A minibinder against a DUF7282 domain protein

The starting design was a helical minibinder of 63 residues, which laid its first two helices across the strands and adjoining loops of a DUF7282 domain-containing protein from Roseobacteraceae. All structures and binding effects described here were computed, and none was measured.

Target sequence: MAPAVEAVDQDVSNGVVSASKITAGENGWLVVHRTDAEMKPGPVVAYAPIRKGETTDVAAILQEEVASGDMLMLMIHAEAGGMKTGVFEYTLGATEDGPIKPDGKLVMTTITAQ

Starting binder sequence: GKEKEFFDNPFEDYKRQFLKLKKKKGLKSKKLRRLLKKTLINVIKKDSEDFEEKKKEVDSLFQ

Computed backbone of the complex, before any changes:
């Protein structure tokens, strides 16, 4: 199955951003970036571990407040290149635990916080 | 091994994040608790010797 992340616009005032379904080819990470109308990935605001296969209802806990109207990008990142396995080590532009790009394209979806 | 580390390390980190969130925001929503519990359970390696122990720990955290 091709990797994918599914999510809808949602209220995030409770401190959680969730994907309704994730399909992952390998163990890795659901990562939530700030984004904009041009869909440029920005800083990471949440992450959660994901396992290989299909998973429904994956919740990432926000590391900072996200206001209603803010745009977010949920993206699949690899578990690779880090100093310690199972520790999320990605910062924007880093090689550790970076985004997967099957066929050269990010695996992501965008939502607007309600 | 490396696969077990992928499950153990995020389990502890997510648990820490969950406790911080609970302290800050509370957890009155049954839907929210269920989502968080499910996500934490999914990072327990199913064929590990400590699976049942960790499952019991998660059940206790979300009671």
């Amino acid at each position: 199955m091709a990797p994918a992340v599914e999510a809808v616009d949602q209220d995030v005032s409770n401190g959680v951003v969730s994907a309704s379904k994730i399909t992952a080819g390998e163990n890795g990470w659901l990562v939530v970036h700030r984004t904009d109308a041009e869909m440029k990935p920005g800083p990471v605001v949440a992450y959660a571990p994901i396992r290989k296969g299909e998973t429904t209802d994956v919740a990432a806990i926000l590391q900072e407040e996200v206001a209603s109207g803010d745009m977010l990008m949920l993206m699949i990142h690899a578990e690779a290149g880090g100093m310690k396995t199972g520790v999320f080590e990605y910062t924007l532009g880093a090689t550790e635990d970076g985004p997967i790009k099957p066929d050269g394209k990010l695996v992501m979806t965008t939502i607007t916080a309600q | 091994g490396k696969e077990k580390e992928f499950f153990d390390n995020p389990f502890e980190d997510y648990k820490r994040q969950f406790l911080k969130l609970k302290k800050k925001k509370g957890l009155k929503s049954k839907k929210l608790r269920r989502l968080l519990k499910k996500t934490l359970i999914n990072v327990i390696k199913k064929d590990s010797e400590d699976f049942e122990e960790k499952k019991k720990e998660v059940d206790s955290l979300f009671q």

On the binder's first helix, Phe6 and Pro10 sat against the target's Trp29 and its neighbours, while Tyr14, Gln17 and Leu21 lined up along the target's Ile61. The second helix ran from Leu32, beside the target's Val16, to Val43, against the target's Pro49. The loop that followed passed the target's Arg51.

1. The first step was p.Lys54Leu, in the binder's third helix, where the lysine had no lasting contact with the target. I'd call it neutral for predicted binding, and the starting design was kept. The leucine did not engage the target either, so the interface presumably had little use for charge or hydrophobicity here.

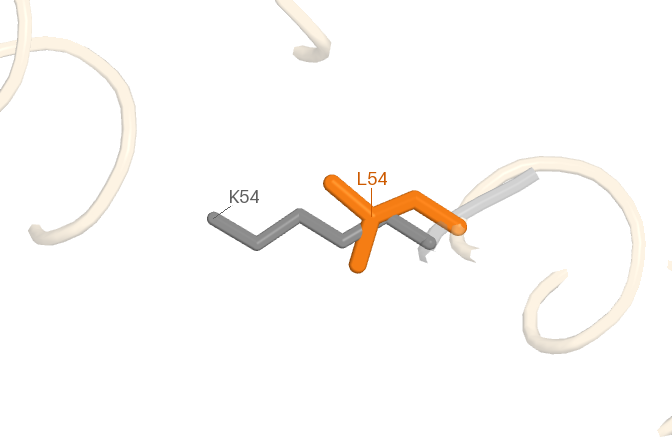
The site of p.Lys54Leu, with the old side chain gray and the new one orange; target residues, blue in these close-ups, are too distant to appear. The close-ups each come from a single predicted structure, whose polar contacts are dashed; only those that persist from model to model count as bonds in the text.

2. The substitution p.Leu21Phe enlarged a first-helix residue that rested on the target's Gly15 and Ile61. The variant was predicted to bind about as tightly as the best design so far and was not retained. The ring kept both partners and reached the target's Val16, but the binder's Tyr14 and Gln17 came off Ile61. The gains and losses may simply have cancelled.

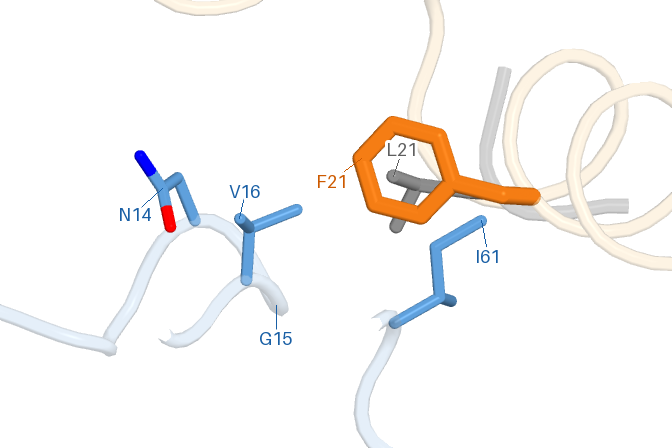
The substitution p.Leu21Phe beside the target's Asn14, Gly15, Val16 and Ile61.

3. Next came p.Gln17Tyr with p.Leu35Tyr. Gln17 had hydrogen-bonded to the target's Tyr47 and Gln63 and touched Ile61, while Leu35, on the second helix, lay against the target's Asp57. The pair hurt computed binding badly and was dropped. Tyr17 held on to Ile61 and Gln63 but lost the bond to Tyr47, and Tyr35 added contact with the target's Ser18. A rigid ring may be a poor stand-in for an amide that bridges two polar partners, though the paired change left the blame uncertain.

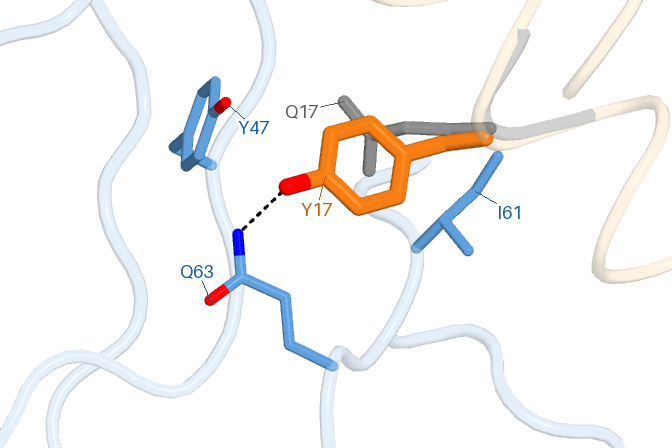
The substitution p.Gln17Tyr with the target's Tyr47, Ile61 and Gln63.

4. In the loop after the second helix, p.Lys46Arg replaced a lysine that lay against the target's Arg51, one positive charge beside another. Incorporating it was predicted to leave affinity essentially unaltered, so the lysine stayed. The arginine took up the same contact with the same charge, which probably preserved any repulsion.

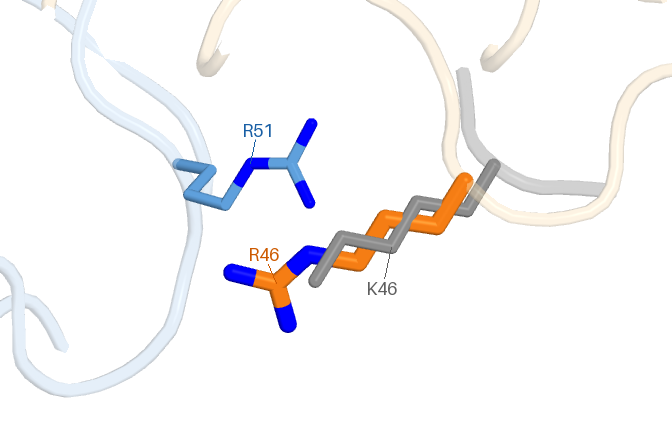
The substitution p.Lys46Arg next to the target's Arg51.

5. This step combined p.Leu21Gly and p.Leu35Lys, replacing the leucine on the target's Gly15 and Ile61 and the one on its Asp57. The result was a weaker binder in the prediction, and neither change was kept. Lys35 stayed on Asp57 and hydrogen-bonded to the target's Ser18, but Gly21 had no lasting contact. The binder's Gln17 also let go of Tyr47 and Ile61, and its Lys25 lost a bond to the target's Ser13 backbone. I suspect the glycine, which removes packing and tends to loosen a helix, but it was not tested alone.

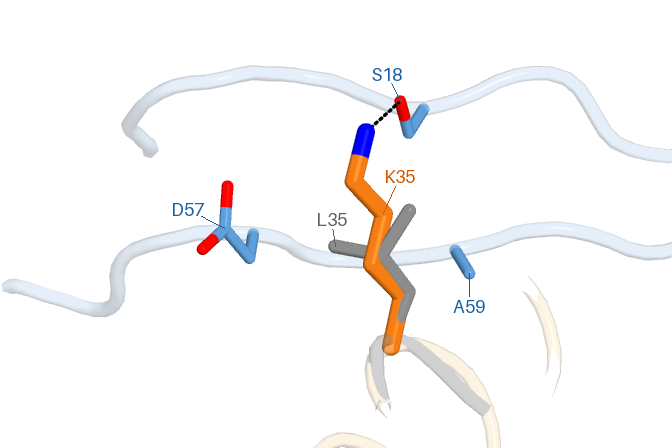
The substitution p.Leu35Lys among the target's Ser18, Asp57 and Ala59.

6. The substitutions p.Tyr14Arg and p.Thr39Val changed residues on opposite helices that both hydrogen-bonded to the backbone of the target's Ala59; the tyrosine also leaned on Ile61. For predicted binding, the pair made the design far inferior to the best so far, and it was set aside. Arg14 still bonded to Ala59 but traded Ile61 for the target's Ala48 and Pro49. Val39, lacking a hydroxyl, merely touched Ala59, and the binder's Leu36 slipped off Ile61. Either the lost bond or a charge placed among nonpolar residues could have been costly.

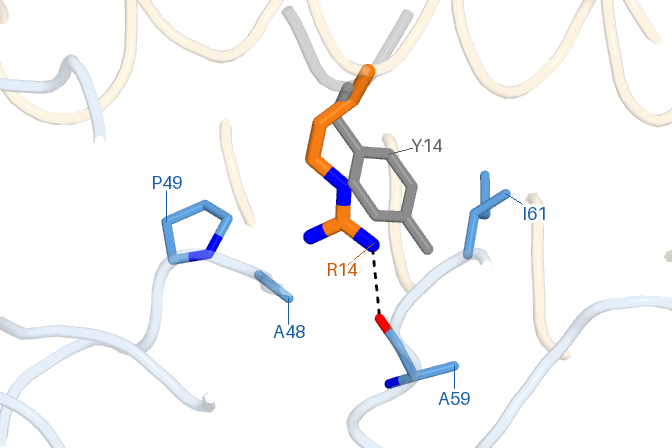
The substitution p.Tyr14Arg with the target's Ala48, Pro49, Ala59 and Ile61.

7. Near the binder's N terminus, p.Glu3Lys reversed the charge of a residue that only grazed the target's Asn27. I'd call this one neutral in the model, and it was not carried forward. The lysine found no regular partner, which suggested that this edge of the interface contributed little.

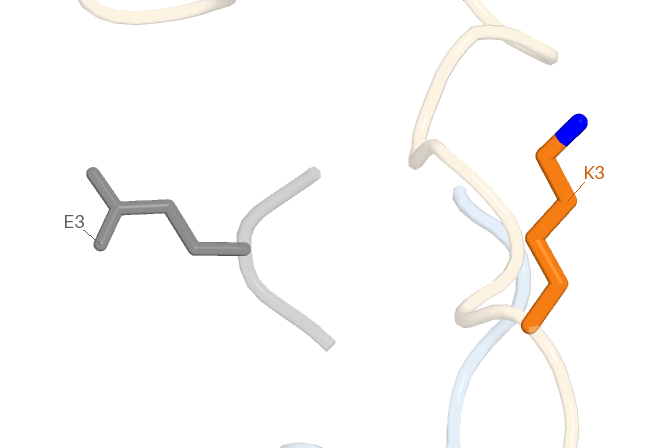
The substitution p.Glu3Lys, with the old binder overlaid on the new pose and no target residue near enough to draw.

8. Here p.Asn9Leu was paired with p.Lys38His. Asn9 had hydrogen-bonded to the backbone of the target's Thr85 and touched Gly86 and Val87, and Lys38 had bonded to the target's Thr56. The variant's computed binding was about level with that of the best design so far, which stayed in place. Leu9 kept only the Gly86 contact, while His38 retained a bond to the Thr56 backbone and lay against Asp57. The bond from Asn9 therefore looked dispensable, unless the histidine compensated.

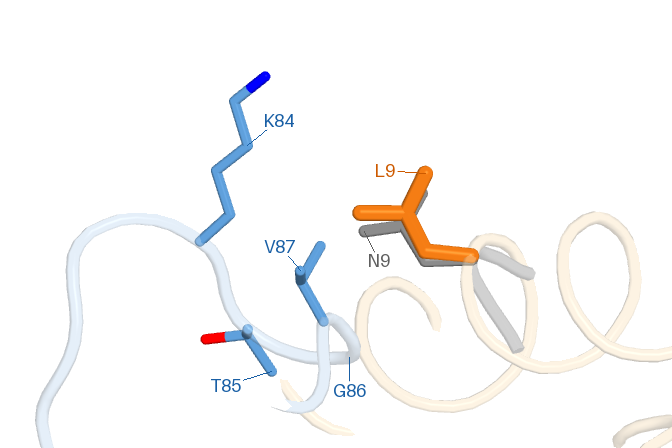
The substitution p.Asn9Leu beside the target's Lys84, Thr85, Gly86 and Val87.

9. With p.Tyr14Glu, an acid replaced the tyrosine that spanned the target's Ala59 backbone and Ile61. This hurt predicted binding and was discarded. The glutamate touched only the target's Pro49, and the binder's Gln17 lost its bond to Tyr47. A carboxylate can neither donate a hydrogen bond as a hydroxyl does nor cover a nonpolar surface like a ring, which probably explains the loss.

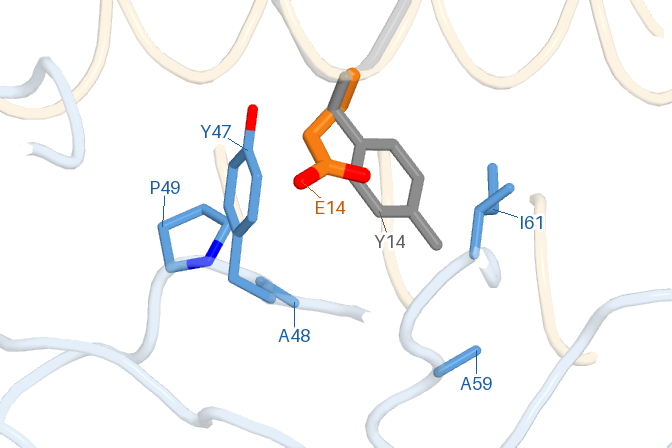
The substitution p.Tyr14Glu amid the target's Tyr47, Ala48, Pro49, Ala59 and Ile61.

10. The following step joined p.Phe6Tyr to p.Leu35Phe. Phe6 had nestled against the target's Asn27, Gly28, Trp29 and Glu79, and Leu35 against Asp57. Incorporating both made no real difference to computed affinity, and neither was adopted. Tyr6 bonded to the Asn27 backbone and reached Thr85 but left Gly28 and Trp29, while Phe35 added the target's Ser18. Since a ring at position 35 was tolerated here, suspicion for the loss in step 3 shifted toward Tyr17.

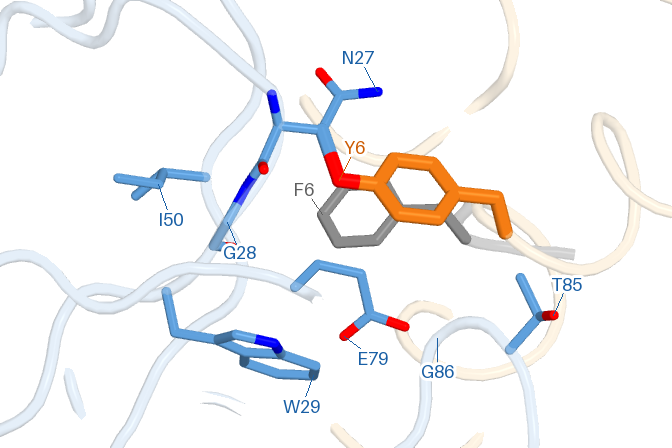
The substitution p.Phe6Tyr with nearby target residues, including Asn27, Trp29, Glu79 and Thr85.

11. The substitution p.Tyr14Val put a small hydrophobic side chain in place of the tyrosine on the target's Ala59 and Ile61. It left the design a weaker binder by prediction, so the tyrosine remained. Valine, like glutamate, reached only the target's Pro49. Hydrophobicity alone was apparently insufficient without the length and the hydroxyl.

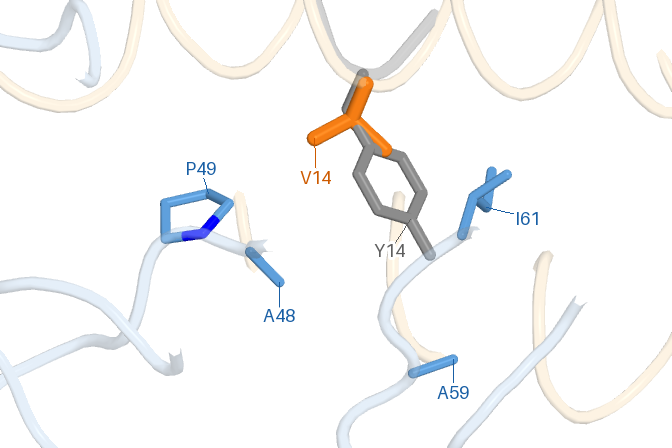
The substitution p.Tyr14Val with the target's Ala48, Pro49, Ala59 and Ile61.

12. In this step p.Leu32Val shortened a residue resting on the target's Asn14 and Val16, and p.Lys46Gly removed the positive side chain beside the target's Arg51. For modelled binding, the pair made the design superior, and it became the best design so far. Val32 kept both contacts, whereas Gly46 only brushed Arg51. Elsewhere, the binder's Phe6 gained contact with Thr85 and Gly86, and its Ile44 lost a backbone bond to Arg51. Relief of charge repulsion is plausible, and would fit the indifference to arginine in step 4, but neither substitution was isolated.

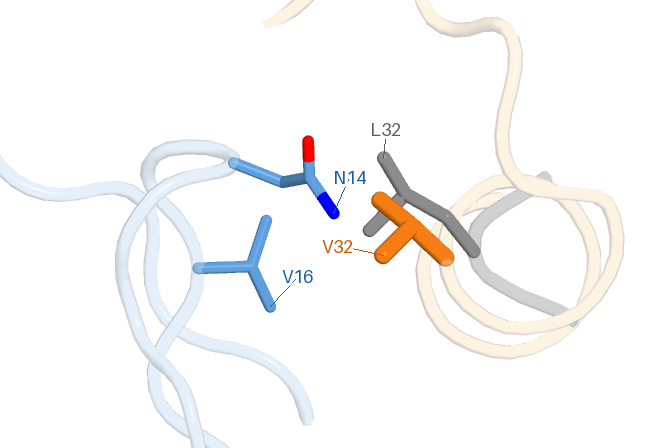
The substitution p.Leu32Val against the target's Asn14 and Val16.

13. On that new background came p.Asn9Ile with p.Lys38Arg. Asn9 still bonded to the target's Thr85 backbone, and Lys38 now had a salt bridge to the target's Asp57 as well as a bond to Thr56. I'd call the combination neutral for expected binding, and it was not kept. Ile9 gave up the hydrogen bond but lay on Gly86 and Val87, while Arg38 reproduced the lysine's interactions. As in step 8, both positions seemed accommodating.

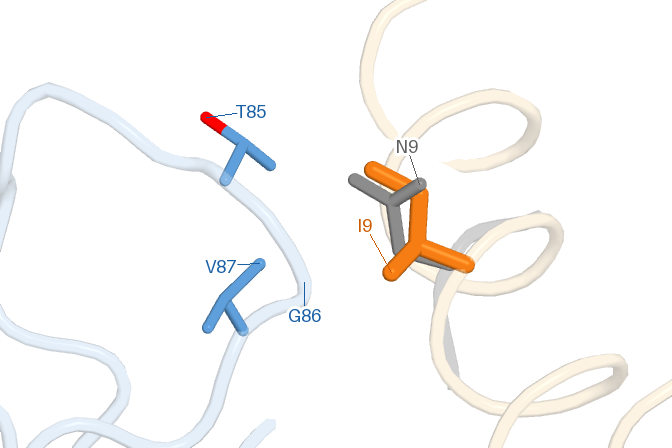
The substitution p.Asn9Ile beside the target's Thr85, Gly86 and Val87.

14. At the end of the second helix, p.Val43Ile lengthened a residue that touched the target's Pro49 and bonded through its backbone to Arg51. This variant was predicted to bind more tightly than the best design so far and took its place. The partners were unchanged, so the contacts alone did not explain the gain. The extra carbon may have fitted more snugly against the nonpolar proline ring.

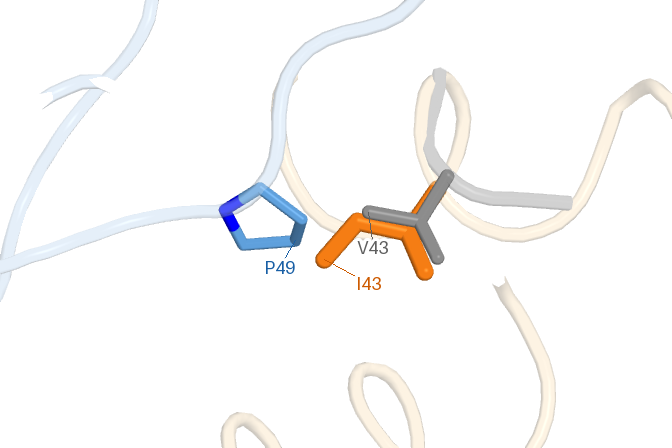
The substitution p.Val43Ile against the target's Pro49.

15. The substitution p.Leu36Tyr altered a second-helix leucine seated on the target's Val16 and Ile61. It hurt predicted binding severely and was rejected. The tyrosine kept both partners and added the target's Ala59, but the binder's Lys38 lost its bond to the Thr56 backbone. My reading is that a bulky ring with a polar tip crowded a site suited to leucine, despite touching more of the target.

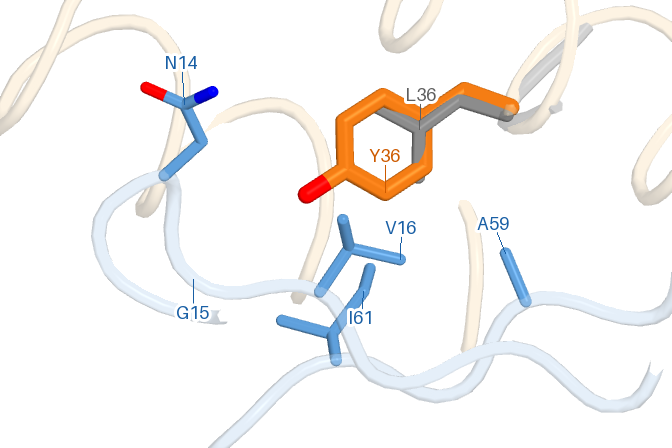
The substitution p.Leu36Tyr with the target's Asn14, Gly15, Val16, Ala59 and Ile61.

16. Within the first helix, p.Pro10Ala replaced a proline that contacted the target's Trp29, Pro49 and Gly86. Incorporating it boosted computed affinity, and the variant became the best design so far. Alanine retained only the Pro49 contact, so added packing was not an evident cause. It does restore the backbone NH that proline lacks and is a good helix former, so it may have let the helix sit more comfortably.

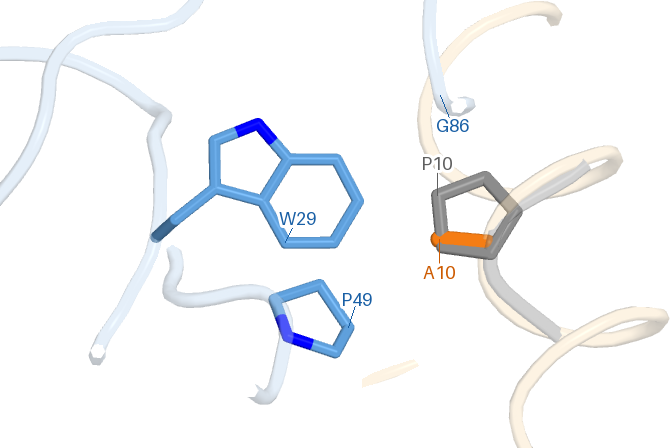
The substitution p.Pro10Ala with the target's Trp29, Pro49 and Gly86.

17. With p.Tyr14Trp, a larger aromatic replaced the tyrosine that bonded to the target's Ala59 backbone and leaned on Ile61. This left the design a much weaker binder in the prediction, and it was dropped. Tryptophan stayed on Ile61 but lost the hydrogen bond, and its bulk may have been hard to house. Of the residues tried here, only tyrosine made both interactions, which is probably why it suited the site.

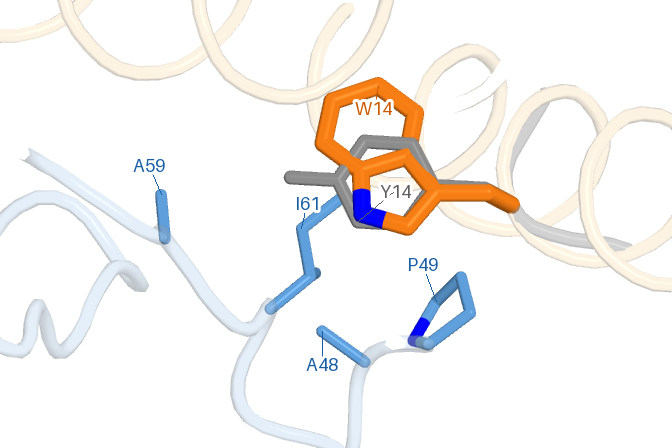
The substitution p.Tyr14Trp among the target's Ala48, Pro49, Ala59 and Ile61.

18. In the loop between the first two helices, p.Ser29Thr changed a serine in glancing contact with the target's Asn14. Modelled binding was on par with the best design so far, and the serine was kept. The threonine had no lasting contact, and the binder's Val32 drifted off the target's Val16 without evident cost. This loop position appeared to be peripheral.

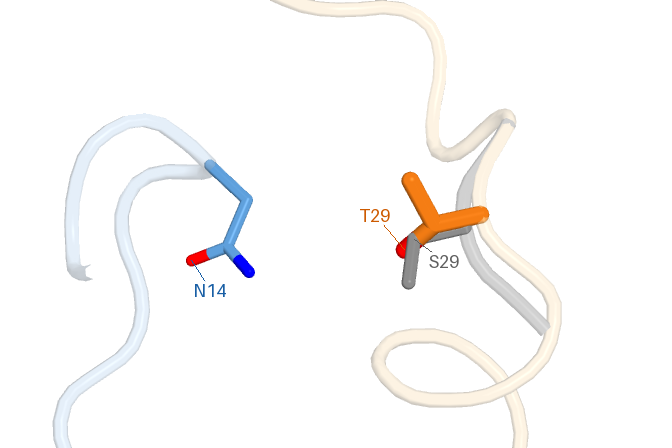
The substitution p.Ser29Thr near the target's Asn14.

19. On the second helix, p.Arg34Asn replaced an arginine that formed a salt bridge with the target's Asp57. I'd call it neutral for predicted binding, and it was not taken up. The asparagine made no regular contact with the target. The bridge was presumably worth little, perhaps because the binder's Lys38 also paired with Asp57.

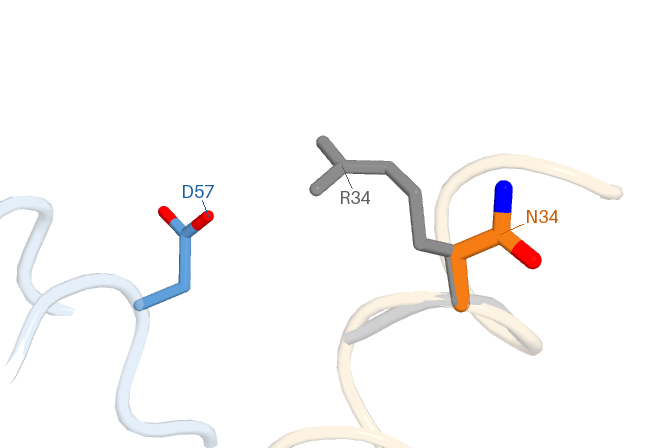
The substitution p.Arg34Asn near the target's Asp57.

The best design overall was the one from step 16, carrying p.Pro10Ala, p.Leu32Val, p.Val43Ile and p.Lys46Gly. It was predicted to bind far better than the starting design, and its interface was modelled with confidence.

Final binder sequence: GKEKEFFDNAFEDYKRQFLKLKKKKGLKSKKVRRLLKKTLINIIKGDSEDFEEKKKEVDSLFQ

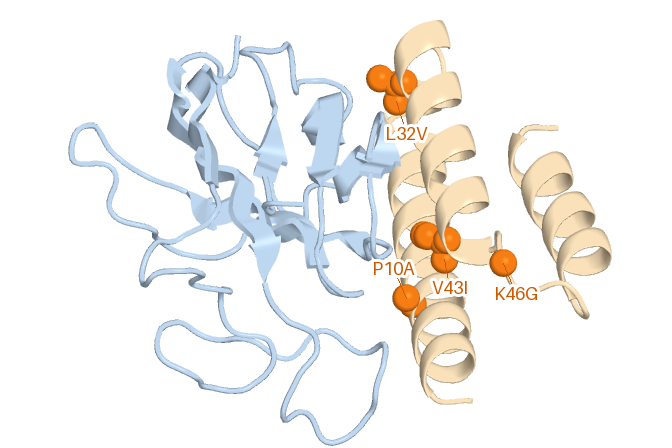
The whole final complex, with the target pale blue, the binder pale orange and the side chains that differ from the start as orange spheres.

The predictions favored a binder that fitted closely over the target's Val16, Pro49, Ala59 and Ile61. Binder position 14 called for tyrosine, with its ring on Ile61 and a hydrogen bond to the Ala59 backbone. Position 36 preferred leucine to tyrosine, position 43 isoleucine to valine, and position 10 alanine to proline. On the less certain evidence of paired substitutions, the predictions also favored keeping Gln17 for the target's Tyr47 and Gln63, Thr39 for Ala59, and a sizeable hydrophobic residue at position 21. Valine at 32 and glycine at 46 were favored together, possibly because the target's Arg51 was better off without a positive neighbour.

Binder positions 3, 9, 29, 34, 38 and 54 tolerated the replacements tried, as did aromatic residues at 6 and 35. The changes to avoid, by these predictions, were charged, small or oversized residues at 14, a bulky ring at 36 and probably at 17, and probably glycine at 21.